Fitting a minibinder to a MarR family regulator

How does a small protein hold on to a surface that mixes charges, polar groups and scattered greasy patches? That is the problem posed by this site on a MarR family DNA-binding transcriptional regulator from Bacillota. A loop carrying two aspartates lies beside helices bearing lysines, arginines and tyrosines, and any of these groups that a binder covers must give up some of its water. Every structure and binding effect described here is computed, and none is measured.

Target sequence, possibly one domain of the protein: MDRKEEFYDLMNIIYDVSDKISSYEKNPRTYGTDDLLHMIEAHTIEIIGNNKEITSSEIAKKMYKTKGAVSQTIDKLIQKGLVVKNSHPKDNRKFILELTENGKIVFGHHRRKDETAFDRYLDRLEEYSDEDFKNCKDILCKIFKLNT

Starting binder, 81 residues: MSELDRELREFAAMLAEIFRLMEAGDLRRAQRLLNEAGRRMAAFDGEAGTPEQRATYRLIRSLKRIADDYLSENHDPFDAN

Co-folded model of the target and the binder:
Amino acid sequence: MDRKEEFYDLMNIIYDVSDKISSYEKNPRTYGTDDLLHMIEAHTIEIIGNNKEITSSEIAKKMYKTKGAVSQTIDKLIQKGLVVKNSHPKDNRKFILELTENGKIVFGHHRRKDETAFDRYLDRLEEYSDEDFKNCKDILCKIFKLNT
Amino acid sequence: MSELDRELREFAAMLAEIFRLMEAGDLRRAQRLLNEAGRRMAAFDGEAGTPEQRATYRLIRSLKRIADDYLSENHDPFDAN
């Protein structure tokens, strides 16, 4: 198979993965509380739980989402009692986002689910090196112009 | 409120079938039915109805949480068809 054919096969795989992820995102789930959460809501909780004093603008940047889409997700999480807005410690005209007690429960369950799945994936990938992962990441970032 | 009772009975029936499929080890079908239940329940107004109907819905959500936890430990949804 020549270079173009290998690249077209890679792109077809990426398209198939995108379809699977889209299907997964349509299925709301619970994560240790009774709240039904879409994948974007659970990911937003993950970002907030991993980052001190984060703003909605910073969340939008980290998730590659519009400010409007992130604002809608945050409003739903506040309504569910999983996230609160607090005054920024250095500028009380700015707001940061923090997890409530229930939000921390969701965060913990989401992380455990990911860790379990990622351990299975890493077992499948035992023959690949750390450099292989780095090269794959570099290729994807160049194809889609992601600057991480 | 017969429509609300019908919806609650449908959710309860879906969960009963999910638990039957999990017990039978048919985790792919259990996951598909759990996904459908989640989509329908996300559109449902859980604050509607009598206190008894709201309590019934809370029980249904608790049962769905048990199924979510079981399937996330025993079935990878990215491996499902």
């Amino acid at each position: 198979m020549d270079r173009k054919e290998e690249f077209y096969d890679l792109m077809n795989i990426i398209y198939d993965v995108s379809d699977k992820i889209s299907s997964y995102e349509k299925n709301p789930r619970t994560y240790g509380t009774d709240d039904l959460l879409h994948m974007i809501e659970a990911h937003t909780i993950e970002i907030i739980g991993n980052n001190k004093e984060i703003t909605s603008s910073e969340i939008a940047k980290k998730m590659y989402k519009t400010k409007g889409a992130v604002s809608q997700t945050i409003d739903k999480l506040i309504q569910k009692g999983l996230v609160v807005k607090n005054s920024h410690p250095k500028d009380n005209r700015k707001f940061i986002l923090e997890l409530t007690e229930n939000g921390k429960i969701v965060f913990g369950h989401h992380r455990r689910k990911d860790e379990t799945a990622f351990d299975r994936y890493l077992d499948r990938l035992e023959e690949y090196s750390d450099e292989d992962f780095k090269n794959c990441k570099d290729i994807l970032c160049k194809i889609f112009k992601l600057n991480t | 409120m017969s429509e609300l009772d019908r919806e609650l009975r449908e959710f309860a029936a879906m969960l009963a079938e999910i638990f039957r499929l999990m017990e039978a080890g048919d985790l792919r079908r259990a996951q598909r039915l759990l996904n459908e239940a989640g989509r329908r329940m996300a559109a449902f107004d859980g604050e509607a109805g009598t206190p008894e109907q709201r309590a019934t819905y809370r029980l249904i959500r608790s049962l769905k949480r048990i199924a979510d936890d079981y399937l996330s430990e025993n079935h990878d949804p990215f491996d499902a068809n």

The binder meets the target with its second helix, its third helix and the loop that follows. Each variant is made from the best design so far, the working design, and compared with it.

Is the A55E variant worth pursuing for binding? The binder's A55 sits in helix 3 and has no steady contact with the target. Prediction: yes, it binds better. The glutamate makes no steady contact either, and the binder's R65 loses a hydrogen bond to the backbone of target G32, so the contacts do not explain the gain. A55E enters the working design.

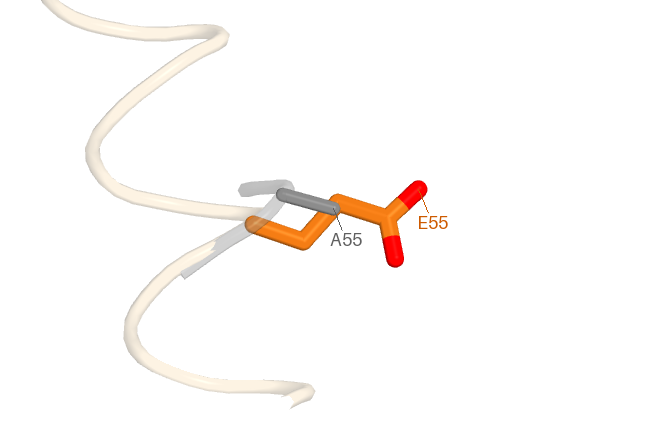
A55E, with no target residue near enough to draw; close-ups show the old side chain in gray, the new one in orange and target residues in blue. Each close-up shows one of several predicted models, with close polar atoms joined by dashes; the text counts only contacts that most of the models share.

Is the N35S variant a stronger or weaker binder than the working design? The binder's N35, in helix 2, rests against target N27. Prediction: weaker. Serine still touches N27, and the binder's D68 adds a backbone hydrogen bond with target R29. The shorter side chain may simply fit N27 less well. Asparagine stays.

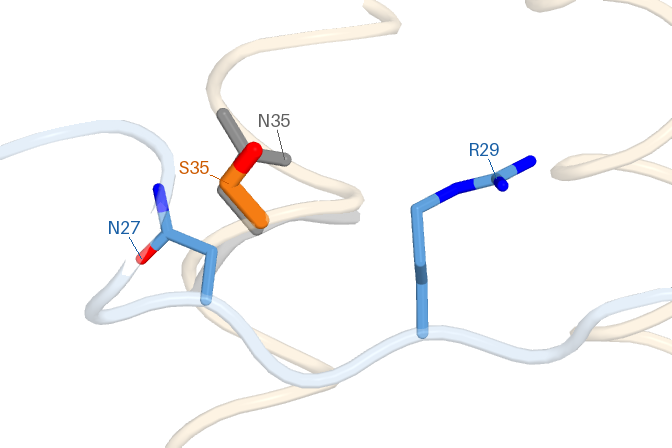
N35S beside target N27 and R29.

Does R65Y reduce the binder's affinity? From helix 3, R65 lies along target T30, G32, T33 and D34 and forms a salt bridge with D34. Prediction: yes, affinity falls sharply. The variant cannot be placed reliably on the target. Tyrosine has neither the positive charge that pairs with D34 nor a flexible chain to follow the loop, which probably explains the loss. Arginine is kept.

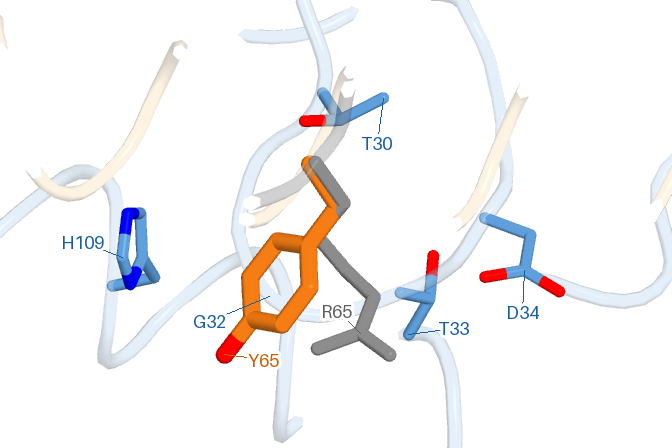
R65Y with target T30, G32, T33, D34 and H109.

What do R61Y and D76Q together do to affinity? The binder's R61, in helix 3, touches target D34 and hydrogen bonds to its backbone. D76, in the binder's loop, forms salt bridges with target R120 and R124 and both contacts and hydrogen bonds to Y121. Prediction: they reduce it greatly. No dependable complex emerges. Each change removes a charge that complements its surroundings, so either or both could be responsible. Neither is carried forward.

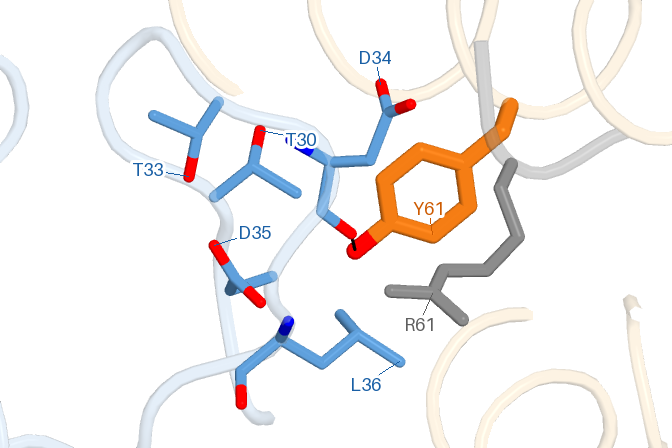
R61Y near target T30, T33, D34, D35 and L36.

Which label suits P77G: beneficial, detrimental or neutral? P77, in the binder's loop, sits against the ring of target Y24. Prediction: strongly detrimental. The binder's position on the target becomes uncertain. Glycine offers Y24 no side chain and gives the backbone much more freedom, which may unsettle the neighboring contacts. Proline remains.

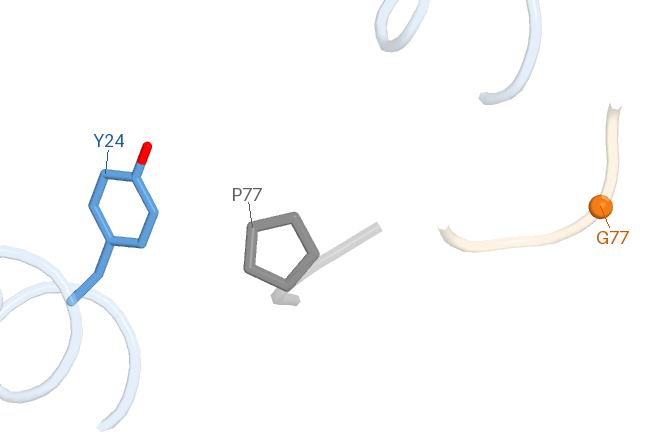
P77G, laid onto the earlier design's pose, with target Y24.

Does the A42L variant bind less or more avidly than the working design? The binder's A42, in helix 2, touches target P28. Prediction: less avidly. Leucine keeps that contact and also reaches target H38. Touching more of the target need not mean fitting it better, and the extra bulk may keep the helix from settling. The change is dropped.

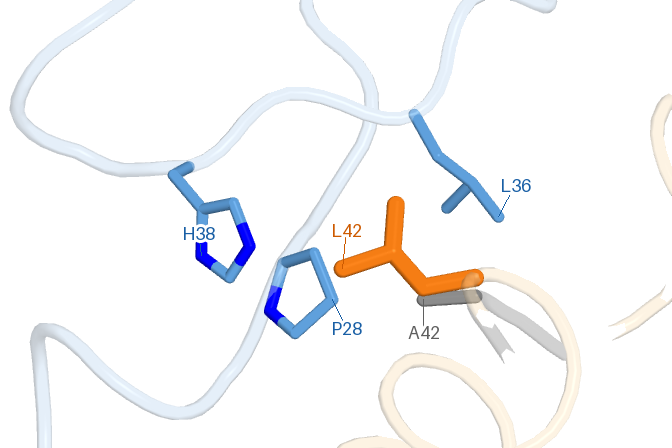
A42L with target P28, L36 and H38.

Is the N35Q variant worth pursuing for binding? This change lengthens the binder's asparagine that rests on target N27 by one carbon. Prediction: no, it binds worse. Glutamine still meets N27, so the contacts show no clear cause. With both a shorter and a longer polar residue falling behind, asparagine's particular reach seems to suit this spot, and it stays.

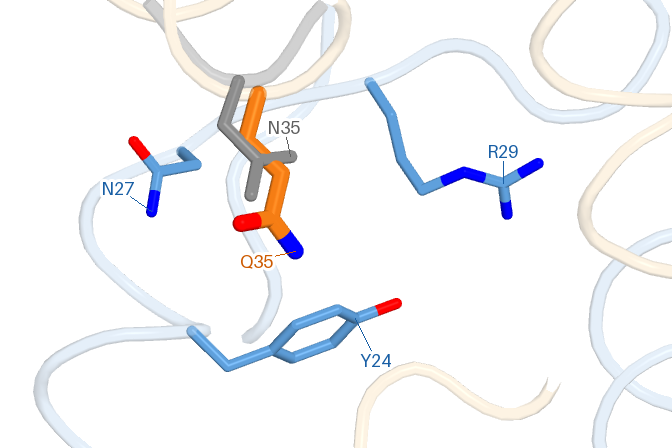
N35Q near target Y24, N27 and R29.

Is the R39Y variant a stronger or weaker binder? The binder's R39, in helix 2, leans on target K26 and hydrogen bonds to N27. Prediction: much weaker. No trustworthy bound arrangement is found. A rigid ring probably cannot reproduce the way arginine extends past K26 to bond with N27. The working design keeps R39.

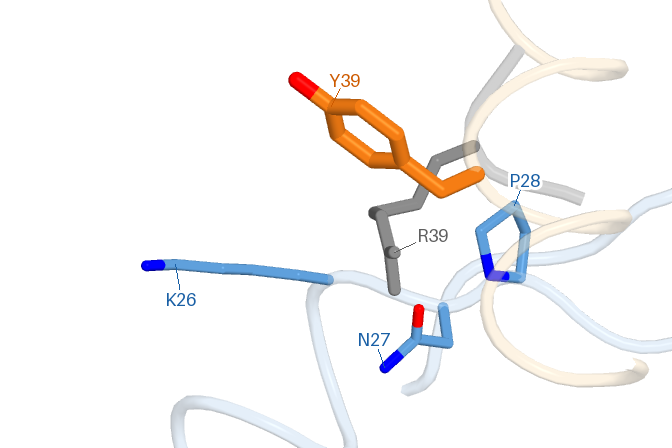
R39Y with target K26, N27 and P28.

Does D69L reduce the binder's affinity? D69, in helix 3, only grazes target G32 and H109. Prediction: yes, and by a wide margin. The variant has no well-defined place on the target. Such light contacts hardly account for this, though swapping a negative charge for a greasy group may be costly near the target's basic residues. Aspartate is retained.

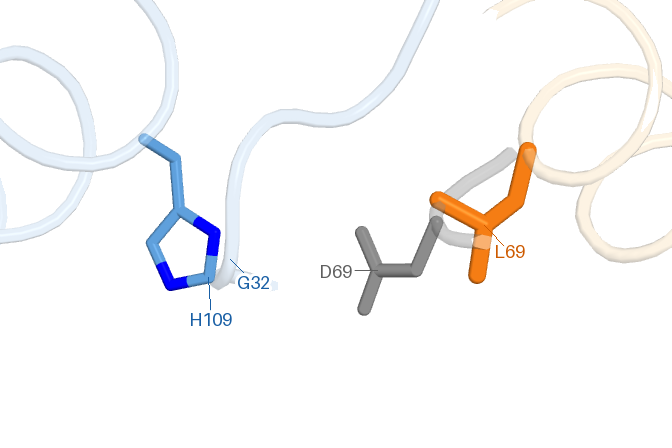
D69L beside target G32 and H109.

What do R28K and K64F together do to affinity? The binder's R28, in helix 2, has no lasting target contact. Its K64, in helix 3, touches target L36 and hydrogen bonds to the backbone of target P28. Prediction: they raise it greatly. K28 stays clear of the target, while F64 gives up the hydrogen bond and packs against T30 as well as L36. The binder's D68 gains salt bridges with target R29 and K113, its D69 gains one with K113, and its A42 leaves P28. A ring covering the nonpolar parts of T30 and L36 is a plausible cause, but neither change is tested alone, so the credit belongs to the pair. Both join the working design.

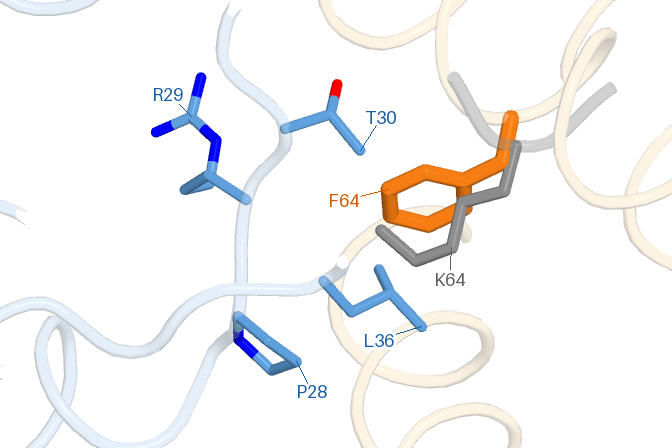
K64F with target P28, R29, T30 and L36.

Which label suits N35S in this updated design: beneficial, detrimental or neutral? The binder's N35 still lies against target N27. Prediction: detrimental. Serine again keeps the contact and again falls behind, which suggests that the preference for asparagine holds despite the changes elsewhere. N35 stays.

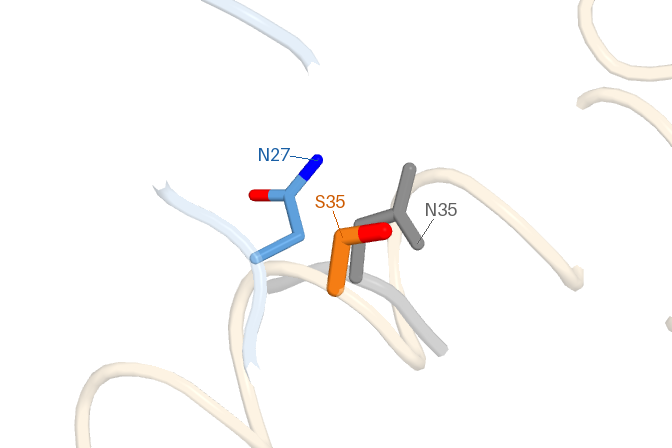
N35S next to target N27.

Does the H75F variant bind less or more avidly than the working design? H75, in the binder's loop, makes a backbone hydrogen bond with target R120. Prediction: more avidly. That bond disappears, and phenylalanine only brushes R120. The contacts leave the improvement unexplained, although the ring might influence the shape of the binder's own loop. H75F is carried forward.

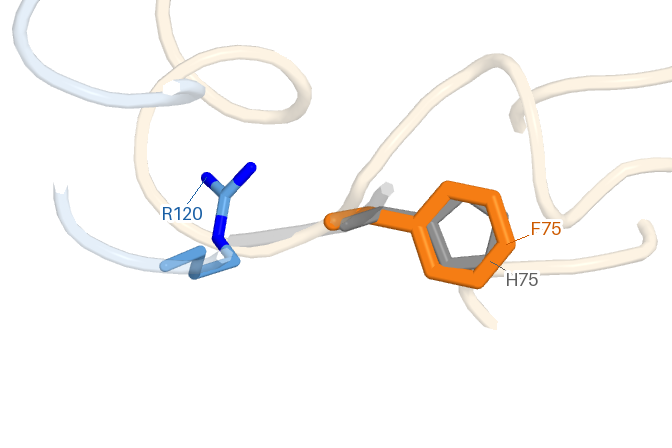
H75F beside target R120.

Is the E73D variant worth pursuing for binding? The binder's E73, at the end of helix 3, also has a backbone hydrogen bond with target R120. Prediction: not for binding, which is about unchanged. Aspartate loses the bond and makes only glancing contact with target T116 and R120. The bond may count for little, or keeping the negative charge may be enough. The working design keeps E73.

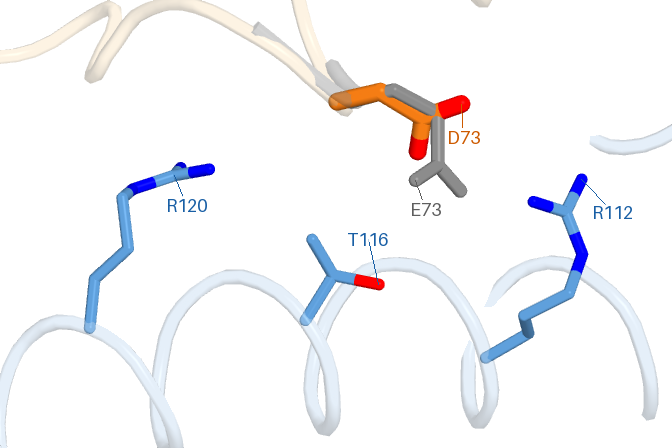
E73D near target R112, T116 and R120.

Is the variant with R39H and L71E a stronger or weaker binder? The binder's R39 touches target K26 and hydrogen bonds to N27, while its L71, in helix 3, has no steady target contact. Prediction: much weaker. Yet H39 keeps both interactions, adds a hydrogen bond to the K26 backbone and touches P28, and E71 forms a salt bridge with target R29.

Other contacts shift too. The binder's N35 and D68 gain interactions with R29 as its S72 loses a hydrogen bond there. Its M41 leaves target L36, and its R61 trades a salt bridge with target D35 for contact with L36. The new bonds may come at the price of a poorer overall fit, but the blame cannot be assigned to one change. Both are discarded.

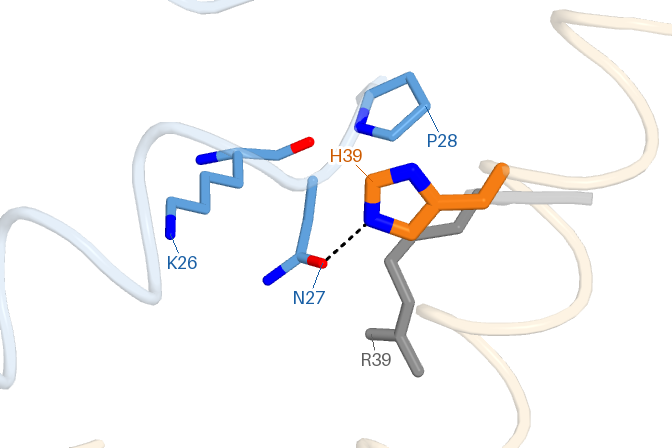
R39H with target K26, N27 and P28.

Does L71Q reduce the binder's affinity? Here the same helix 3 leucine, with no steady target contact, is changed alone. Prediction: yes, affinity decreases. Glutamine makes no steady contact either. The binder's R61 again swaps target D35 for L36, its E73 loses the backbone bond with R120, and its F78 loses touch with K20. Both variants with a polar residue at 71 fare worse, so leucine may support the binder's own packing and position the interface indirectly. It stays.

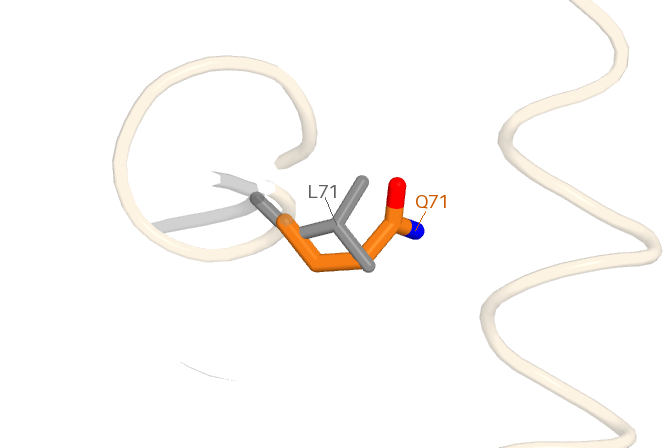
L71Q, with no target residue near enough to draw.

What does P77Q do to affinity? The binder's loop proline still rests on target Y24. Prediction: it leaves affinity about where it is. Glutamine just skims target Y24, R29 and Y121. The binder's F78 gains contact with Y121, while the D76 hydrogen bond to Y121, the R61 salt bridge with D35 and the E73 bond with R120 are lost. Proline therefore looks replaceable, and the earlier setback may reflect glycine's flexibility or lack of a side chain. With no gain to show, the change is left out.

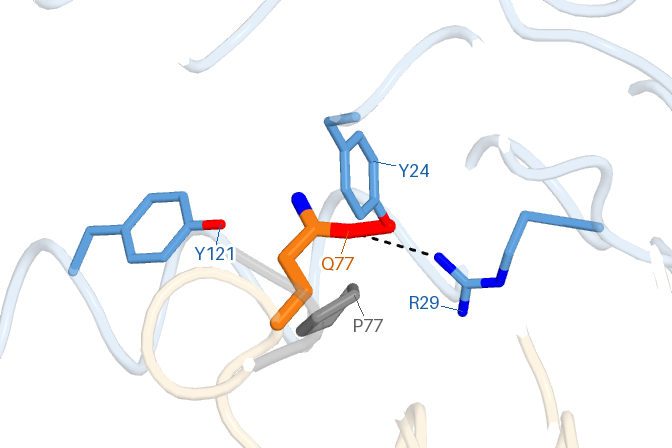
P77Q with target Y24, R29 and Y121.

The best design overall carries R28K, A55E, K64F and H75F. It is predicted to bind far better than the starting binder, and its interface is modelled with confidence.

Final sequence: MSELDRELREFAAMLAEIFRLMEAGDLKRAQRLLNEAGRRMAAFDGEAGTPEQRETYRLIRSLFRIADDYLSENFDPFDAN

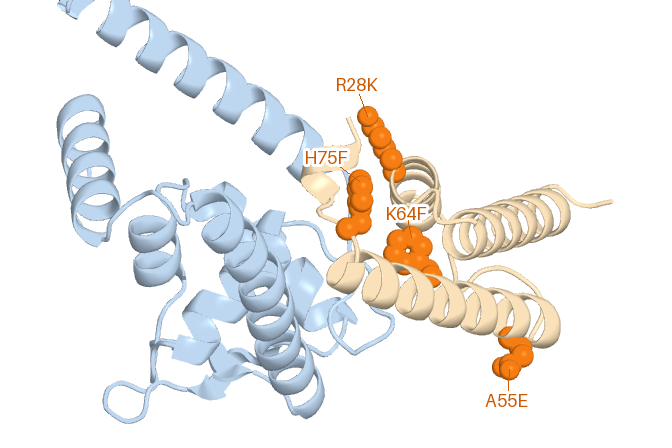
The final complex, with the target in pale blue, the binder in pale orange and the side chains that differ from the start as orange spheres.

So what does this target want from a binder? The predictions favor a third helix whose charges match the surface beneath it: arginines at binder positions 61 and 65 for target D34 and D35, and aspartates at 68 and 69, with both reaching target K113 and D68 also engaging R29 and T30. Among these, F64 covers target T30 and L36, though its benefit is seen only together with K28. On helix 2, the preferred residues are asparagine at 35 and arginine at 39 for target N27, with a small side chain at 42. In the binder's loop, D76 meets target Y121 and R124, proline or glutamine serves at 77, and F78 lies against target K20, I21 and Y24. E55, L71 and F75 are favored despite little or no direct contact.

The predictions argue against tyrosine at binder positions 39 or 65, leucine at 42 or 69, glycine at 77, a polar residue at 71, and removing the charges at 61 and 76 together. They also give no reason to chase extra contacts for their own sake, since a variant can gain bonds to this target and still be expected to bind worse.